# Tuning a helical minibinder against D-ribose pyranase

Our starting design is a 94-residue minibinder that rests its third and fourth helices against a mostly loop-covered surface of D-ribose pyranase. All structures and binding outcomes here come from computation, not from experiments.

Target sequence: MKTKGILHNDLSREVARLGHGDMLVITDRGFPFPRHENTVCIDVSVGRNLPRFVDVVKVVLEELEIEKVIIANETKTVSPHIYAELKEVISKVKNKGNDIVEENIPHPEFKDLVLNGALQGKEVKVFVKTGEFTPYANIILVSGVDF

Starting binder: QYYYEYYQQVAQELYQFFYENRGSPYVEQYLYEFLYEELGEEYEELAKVMAEDMVDAAEEFLYEDGEEEGREYGIEYIFGNFLFVARVQAERNQ

The two are predicted to dock like this:
Amino acid sequence: MKTKGILHNDLSREVARLGHGDMLVITDRGFPFPRHENTVCIDVSVGRNLPRFVDVVKVVLEELEIEKVIIANETKTVSPHIYAELKEVISKVKNKGNDIVEENIPHPEFKDLVLNGALQGKEVKVFVKTGEFTPYANIILVSGVDF
Amino acid sequence: QYYYEYYQQVAQELYQFFYENRGSPYVEQYLYEFLYEELGEEYEELAKVMAEDMVDAAEEFLYEDGEEEGREYGIEYIFGNFLFVARVQAERNQ
Repeated sequence: MKTKGILHNDLSREVARLGHGDMLVITDRGFPFPRHENTVCIDVSVGRNLPRFVDVVKVVLEELEIEKVIIANETKTVSPHIYAELKEVISKVKNKGNDIVEENIPHPEFKDLVLNGALQGKEVKVFVKTGEFTPYANIILVSGVDF
Repeated sequence: QYYYEYYQQVAQELYQFFYENRGSPYVEQYLYEFLYEELGEEYEELAKVMAEDMVDAAEEFLYEDGEEEGREYGIEYIFGNFLFVARVQAERNQ
């Protein structure tokens, strides 16, 4: 029985397929799905606030090396407790001495990148919707290298 | 506190407003004007962002008549946006 890391079959598969610079998006429940098939969409919602956004981020970061995170400016302003929890989770990630860069952009740019970026040739590979009911609980994880 | 209860009622009324005016091009503008009035000039850009996002989220949570569980989810998500508004109002009126 697998007892560590990502237990969700499709999510584990898609994380294993990510290459350097590929983007994996994790969102709250209210964030709309991309309306195309160029991004693999995975809904992990079980119920209201189940799973919570930050818990999904934590589990993914156990198996994904990242070099950058992209967070909307509005996450810090509107949902500061989510932002604080997110910073705590990221601070505990054990990279090989490399700093994780945080990029902050306006939410309209964040949403356009997530929903339409793959149609524009950007590497938006995976979209994961959680059961989180807090608005602006969203992040883009940019895959790095472990060497 | 007073603002918490007030904005809970606002969220219920907004859900009903979104439901009744589904598809209207004016829903986002109305919500922006309401948020601008509540938050003030310093949050004008945020009010625009919040209005657009709440309309988009409402499209995810609006349910058929009689689906009380879906309605409850939609109201709760809308109210989550108003926790910030409640905090701003409470700080201004201390």

Along helix 3, the binder's Leu46, Val49 and Phe61 provide nonpolar packing, while Asp53, Asp56 and Glu60 pair with the target's lysines. Helix 4 lays Tyr73, Tyr77 and Phe84 against the surface. Every substitution is in the binder, and each design is compared with the baseline, the best design so far.

## 1. F84P

Phe84 sits in helix 4, against the target's Thr77 and Val78. Proline here is predicted to be strongly deleterious, and no reliable binding pose emerges. It probably disrupts the helix as well as removing the ring's packing.

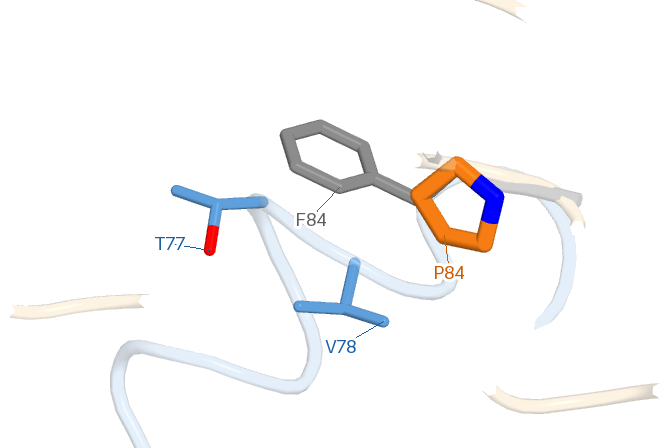
F84P near the target's Thr77 and Val78, with the old side chain gray, the new one orange and target residues blue. In every panel, a dashed line is a polar contact in that particular model; the discussion ignores those that don't recur across predictions.

## 2. V49A, Y73E, F84N

Val49 touches the target's Glu74, His107 and Pro108, Tyr73 its Arg48 and Phe133, and Phe84 its Thr77 and Val78. Predicted affinity falls sharply, leaving the pose uncertain. Each substitution strips away nonpolar surface, a plausible shared cause.

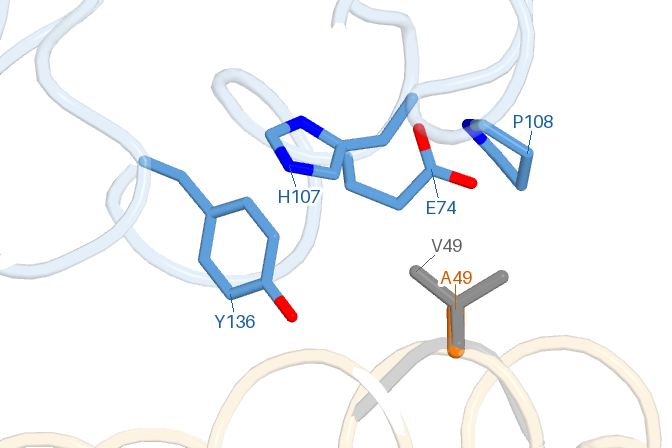
V49A overlaid on the baseline pose, with the target's Glu74, His107, Pro108 and Tyr136.

## 3. E60D, Y77N, R87N

Glu60 pairs with the target's Lys129, Tyr77 hydrogen-bonds to its Asp28, and Arg87 reaches the backbone of its Thr77. The combination is predicted to be very harmful, with no dependable pose. The shorter replacements may simply fail to reach their partners.

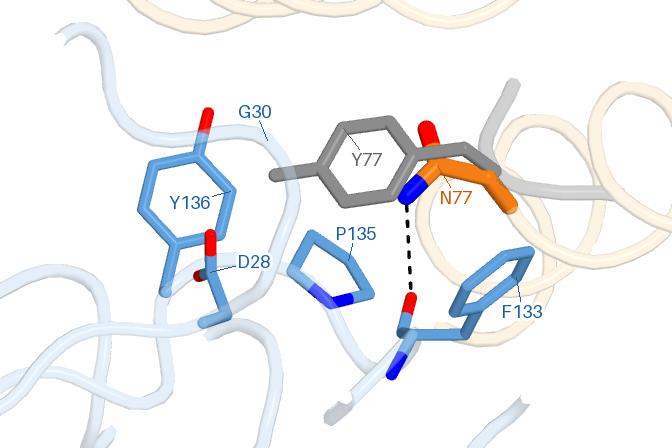
Y77N with the target's Asp28, Gly30, Phe133 and Pro135.

## 4. L46R, D56A, E76Q

Leu46 rests on the target's Glu74 and Val78, while Asp56 and Glu76 form salt bridges with its Lys111 and Arg48. Predicted affinity drops steeply, and the binder finds no clear placement. Trading away acids and adding arginine likely suits this lysine- and arginine-rich site poorly.

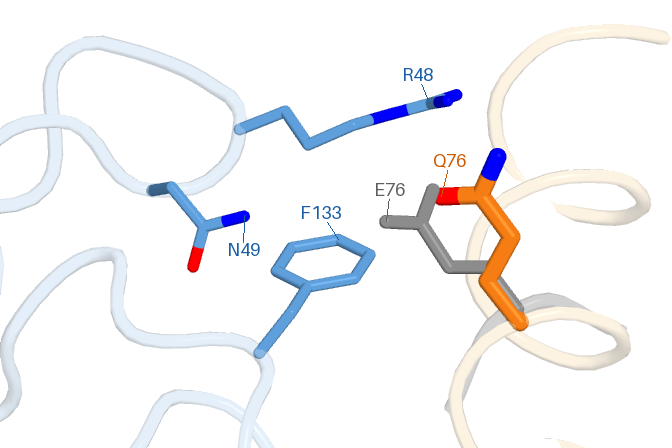
E76Q overlaid on the baseline pose, with the target's Arg48, Asn49 and Phe133.

## 5. G80Q, N81H, F82L

In helix 4, Gly80 grazes the target's Pro135, Asn81 packs against it, and Phe82 makes no lasting contact. Together, the substitutions are predicted to be strongly beneficial, and this design becomes the baseline.

Gln80 and His81 both rest on Pro135, which Tyr77 releases, while Leu82 stays out of contact. The binder's Val49 and Met50 also gain the target's Tyr136. Replacing glycine may steady the helix and fill a gap, but no substitution can be credited alone.

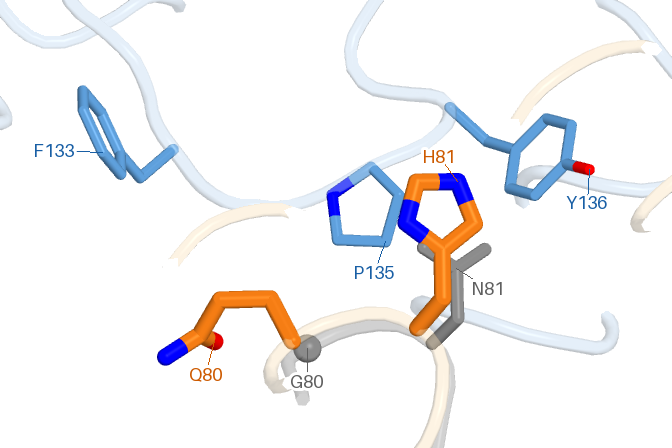
N81H and G80Q with the target's Phe133, Pro135 and Tyr136.

## 6. V49L, D53S, R87L

Val49 and Asp53 both touch the target's His107 and Tyr136, Asp53 also pairs with its Lys111, and Arg87 bonds to its backbone at Thr77 and Val78. This design is predicted to be highly deleterious and yields no trustworthy pose. Serine cannot form the salt bridge, nor leucine the side-chain hydrogen bonds, which may explain the loss.

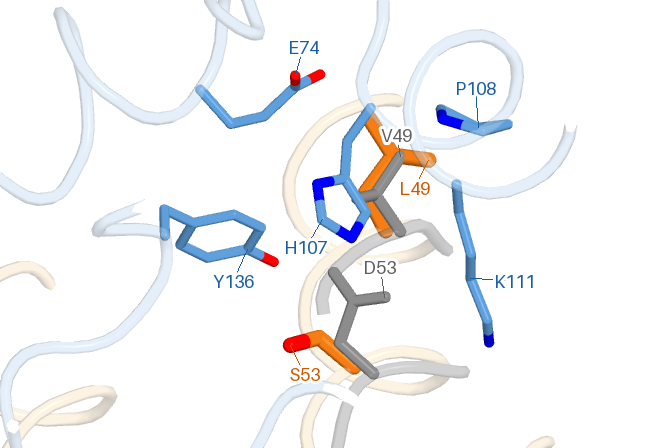
V49L and D53S with the target's His107, Lys111 and Tyr136.

## 7. D53R, D56L, E64D

Asp53 and Asp56 share the target's Lys111, and Glu64 pairs with its Arg29. Predicted affinity falls a long way.

Arg53 finds a salt bridge with the target's Asp28, Leu56 packs on its Pro32 and Lys111, and Asp64 loses contact. Although the binder's Glu52 takes up Lys111, the new contacts apparently cannot replace the original charge pairs.

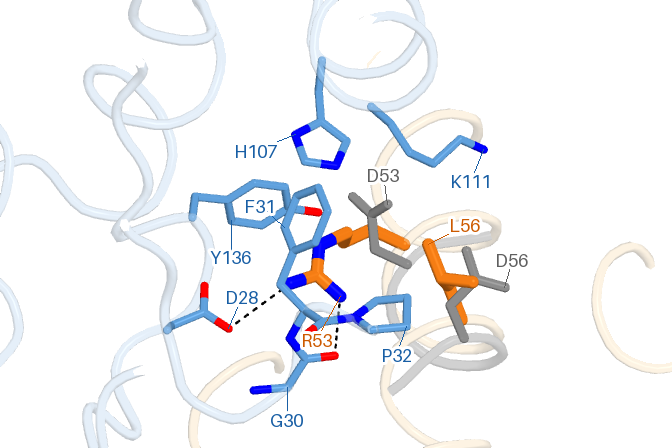
D53R and D56L with the target's Asp28, Pro32, His107 and Lys111.

## 8. L46R, D56E, Y73R

Leu46 contacts the target's Glu74 and Val78, Asp56 its Pro32 and Lys111, and Tyr73 its Arg48 and Phe133. The set is predicted to be very harmful.

Glu56 preserves the salt bridge, making the arginines likelier culprits. Arg46 shifts from Glu74 to the target's Thr77, and Arg73 lands near its Arg29, where like charges should repel.

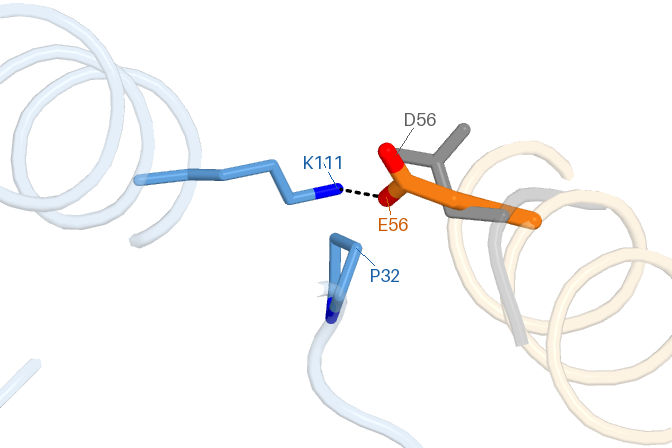
D56E with the target's Pro32 and Lys111.

## 9. L46H

Only Leu46 changes, where helix 3 meets the target's Glu74 and Val78. Histidine is predicted to be deleterious. It hydrogen-bonds to the target's Thr77 but gives up leucine's packing, suggesting that a snug nonpolar fit matters more here.

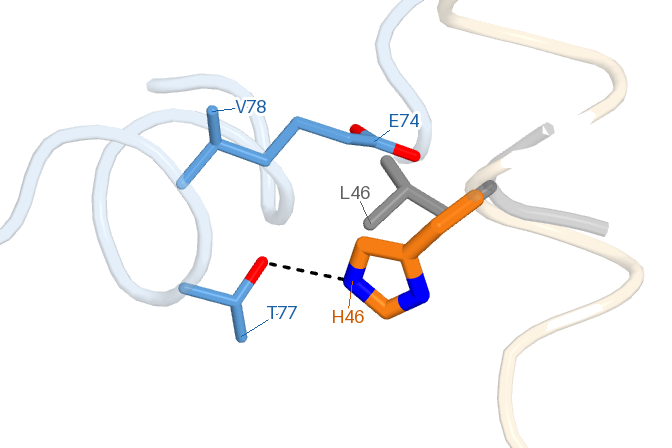
L46H with the target's Glu74, Thr77 and Val78.

## 10. E59Y

Glu59, in helix 3, only brushes the target's Arg35. Predicted affinity rises substantially with tyrosine, and this design is the new baseline.

Tyr59 itself makes no stable contact. Instead, the binder's Glu60 and Glu64 gain salt bridges with Arg35, and Phe61 settles onto the target's Gly30. The benefit looks indirect: removing a competing acid may free Arg35 for better-placed partners.

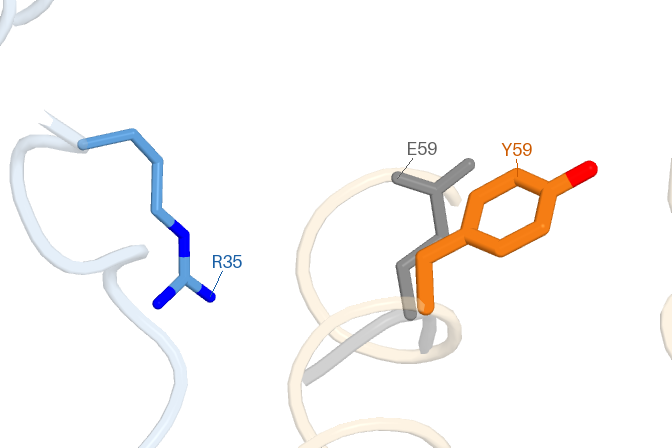
E59Y with the target's Arg35.

## 11. E60Y, H81L, F84Q

Glu60 now links the target's Arg35, Lys129 and Phe33 backbone. His81 touches the target's Pro135, and Phe84 its Thr77 and Val78. These substitutions are predicted to be strongly deleterious.

Tyr60 hydrogen-bonds to the target's Arg29 but cannot form salt bridges, probably a major cost. Leu81 retains Pro135, while Gln84 keeps only Val78.

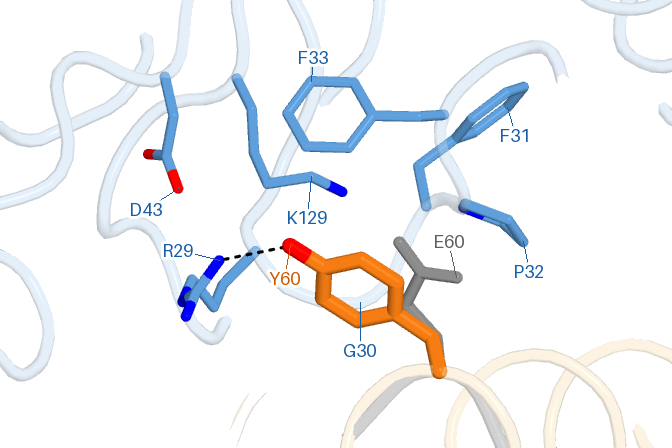
E60Y with the target's Arg29, Pro32, Phe33 and Lys129.

## 12. H81Y

His81 lies against the target's Pro135. Enlarging it to tyrosine is predicted to be harmful.

Tyr81 adds contact with the target's Tyr136, but the binder's Val49 loses that residue. Asp53 and Glu60 also lose hydrogen bonds to the target's His107 and Phe33. The larger ring may nudge helix 3 out of position.

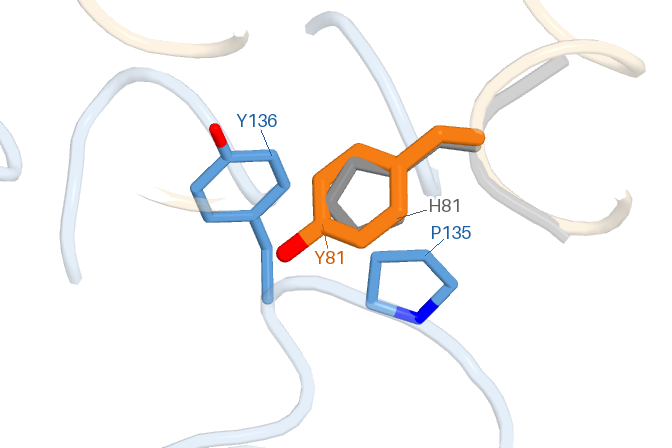
H81Y with the target's Pro135 and Tyr136.

## 13. L46F, E60D, E76D

Leu46 packs on the target's Glu74 and Val78, Glu60 spans its Arg35 and Lys129, and Glu76 pairs with its Arg48. Predicted affinity falls.

Phe46 reaches the target's Tyr136, which Val49 and Met50 lose. Asp76 holds its salt bridge, but Asp60 keeps only Arg35. Position 60 seems to need length as well as charge, though its share of the loss is unclear.

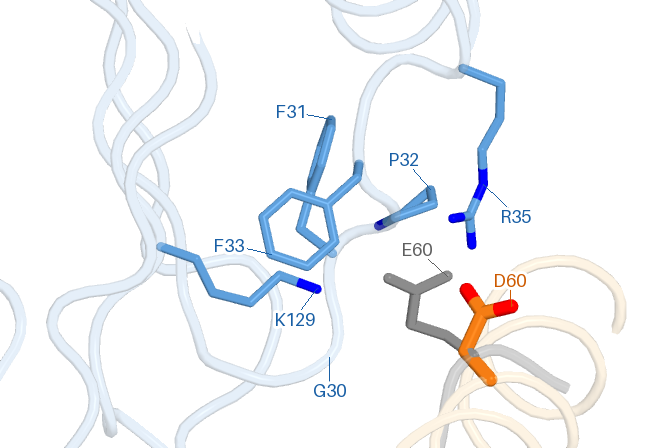
E60D with the target's Pro32, Phe33, Arg35 and Lys129.

## 14. E60I, F61L, Y63G

Along helix 3, Glu60 and Tyr63 meet the target's Arg35, while Phe61 covers its Arg29, Gly30 and Phe133. The change is predicted to be severely harmful.

Ile60 offers only packing, Leu61 hardly reaches Arg29, and Gly63 loses contact. Salt bridges from the binder's Glu64, Asp65 and Glu72 disappear too, suggesting that this whole region loosens.

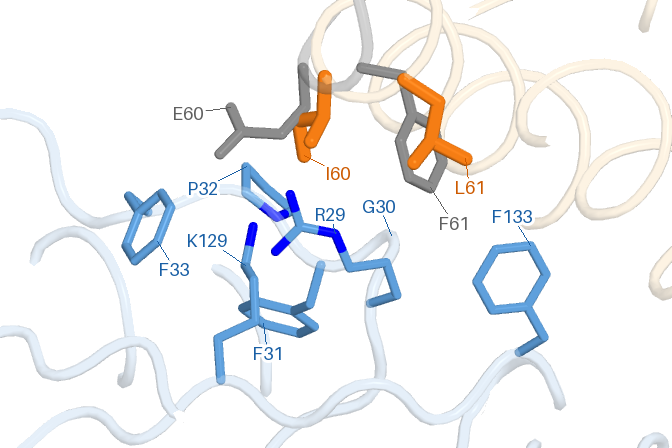
E60I and F61L with the target's Arg29, Gly30, Pro32 and Phe133.

## 15. F61W

This design alters only Phe61, over the target's Arg29, Gly30 and Phe133. Predicted affinity falls sharply, and Trp61 retains just Arg29. Since leucine also lost contacts here, the spot appears to suit phenylalanine's particular size and shape.

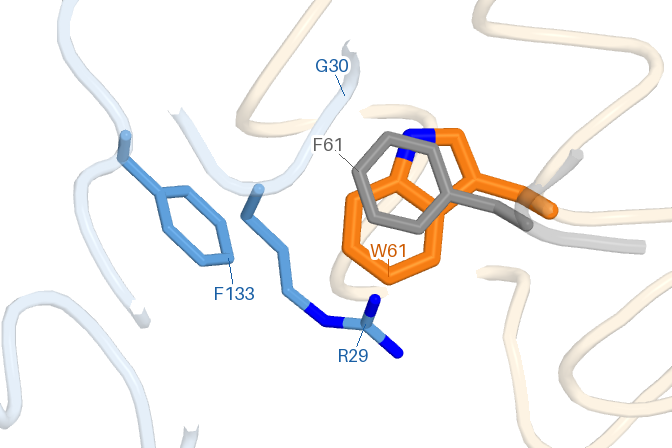
F61W with the target's Arg29, Gly30 and Phe133.

## 16. D65P

Asp65, late in helix 3, pairs with the target's Arg29. Proline is predicted to be strongly deleterious.

Pro65 makes no persistent contact, and the binder's Glu64 and Glu72 lose their salt bridges as well. Such widespread loss suggests backbone distortion on top of the missing charge.

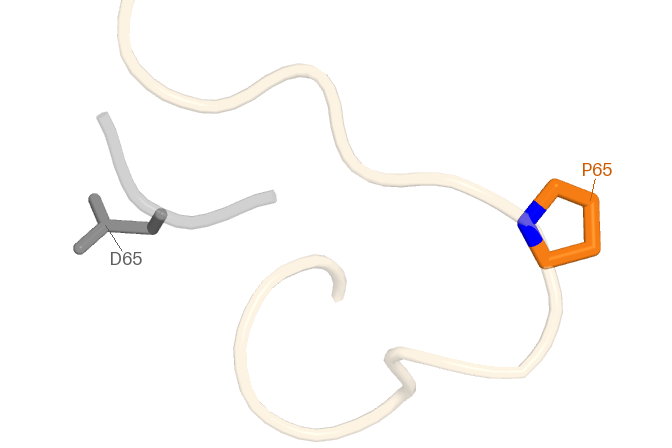
D65P with the old binder overlaid on the new pose and no target residue near enough to draw.

## 17. E60I, E72K, Y77A

Glu60 pairs with the target's Arg35 and Lys129, and Glu72 with its Arg48. Tyr77 touches the target's Asp28, Gly30, Phe133 and Pro135. Predicted affinity drops markedly.

Ile60 packs on the target's loop from Gly30 to Pro32, but Lys72 and Ala77 lose contact. Removing charge pairs along with a central aromatic ring probably costs far more than that packing returns.

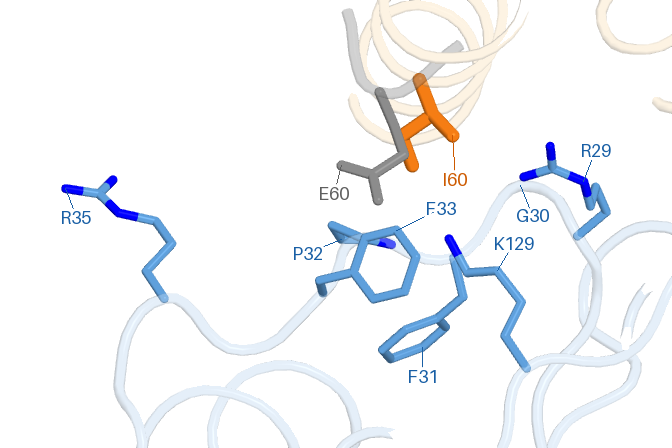
E60I with the target's Gly30, Phe31, Pro32, Arg35 and Lys129.

## The final design

Design 10 is the best overall, carrying E59Y, G80Q, N81H and F82L. It is predicted to bind far better than the start, with a confidently modelled interface.

Final binder: QYYYEYYQQVAQELYQFFYENRGSPYVEQYLYEFLYEELGEEYEELAKVMAEDMVDAAYEFLYEDGEEEGREYGIEYIFQHLLFVARVQAERNQ

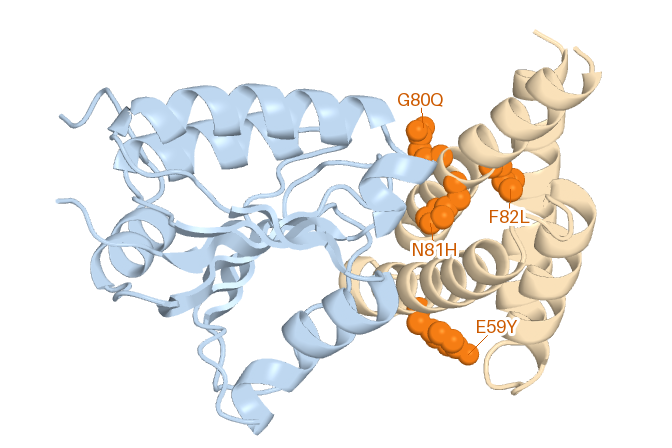
The final complex, with the target pale blue, the binder pale orange and the substituted side chains as orange spheres.

## What this target wants

The predictions favor acidic binder residues facing the target's positive charges: Asp53 and Asp56 at Lys111, Glu60 at Lys129 and Arg35, Glu64 at Arg35, Asp65 at Arg29, and Glu72 and Glu76 at Arg48. Position 59 is an exception, where tyrosine does better than glutamate.

They also favor closely fitted packing. The binder's Leu46 and Phe84 cover the target's Val78, Val49 and Met50 its Tyr136, and Gln80 and His81 its Pro135. Aromatic Phe61, Tyr73 and Tyr77 gather around the target's Phe133, while the long Arg87 bonds to the target's backbone.

The evidence is clearest for Leu46, Tyr59, Phe61, Asp65, His81 and Phe84, each tested by a single substitution. The predictions argue against prolines in the contacting helices, added positive charge, shortened anchor residues and larger rings at positions 61 and 81.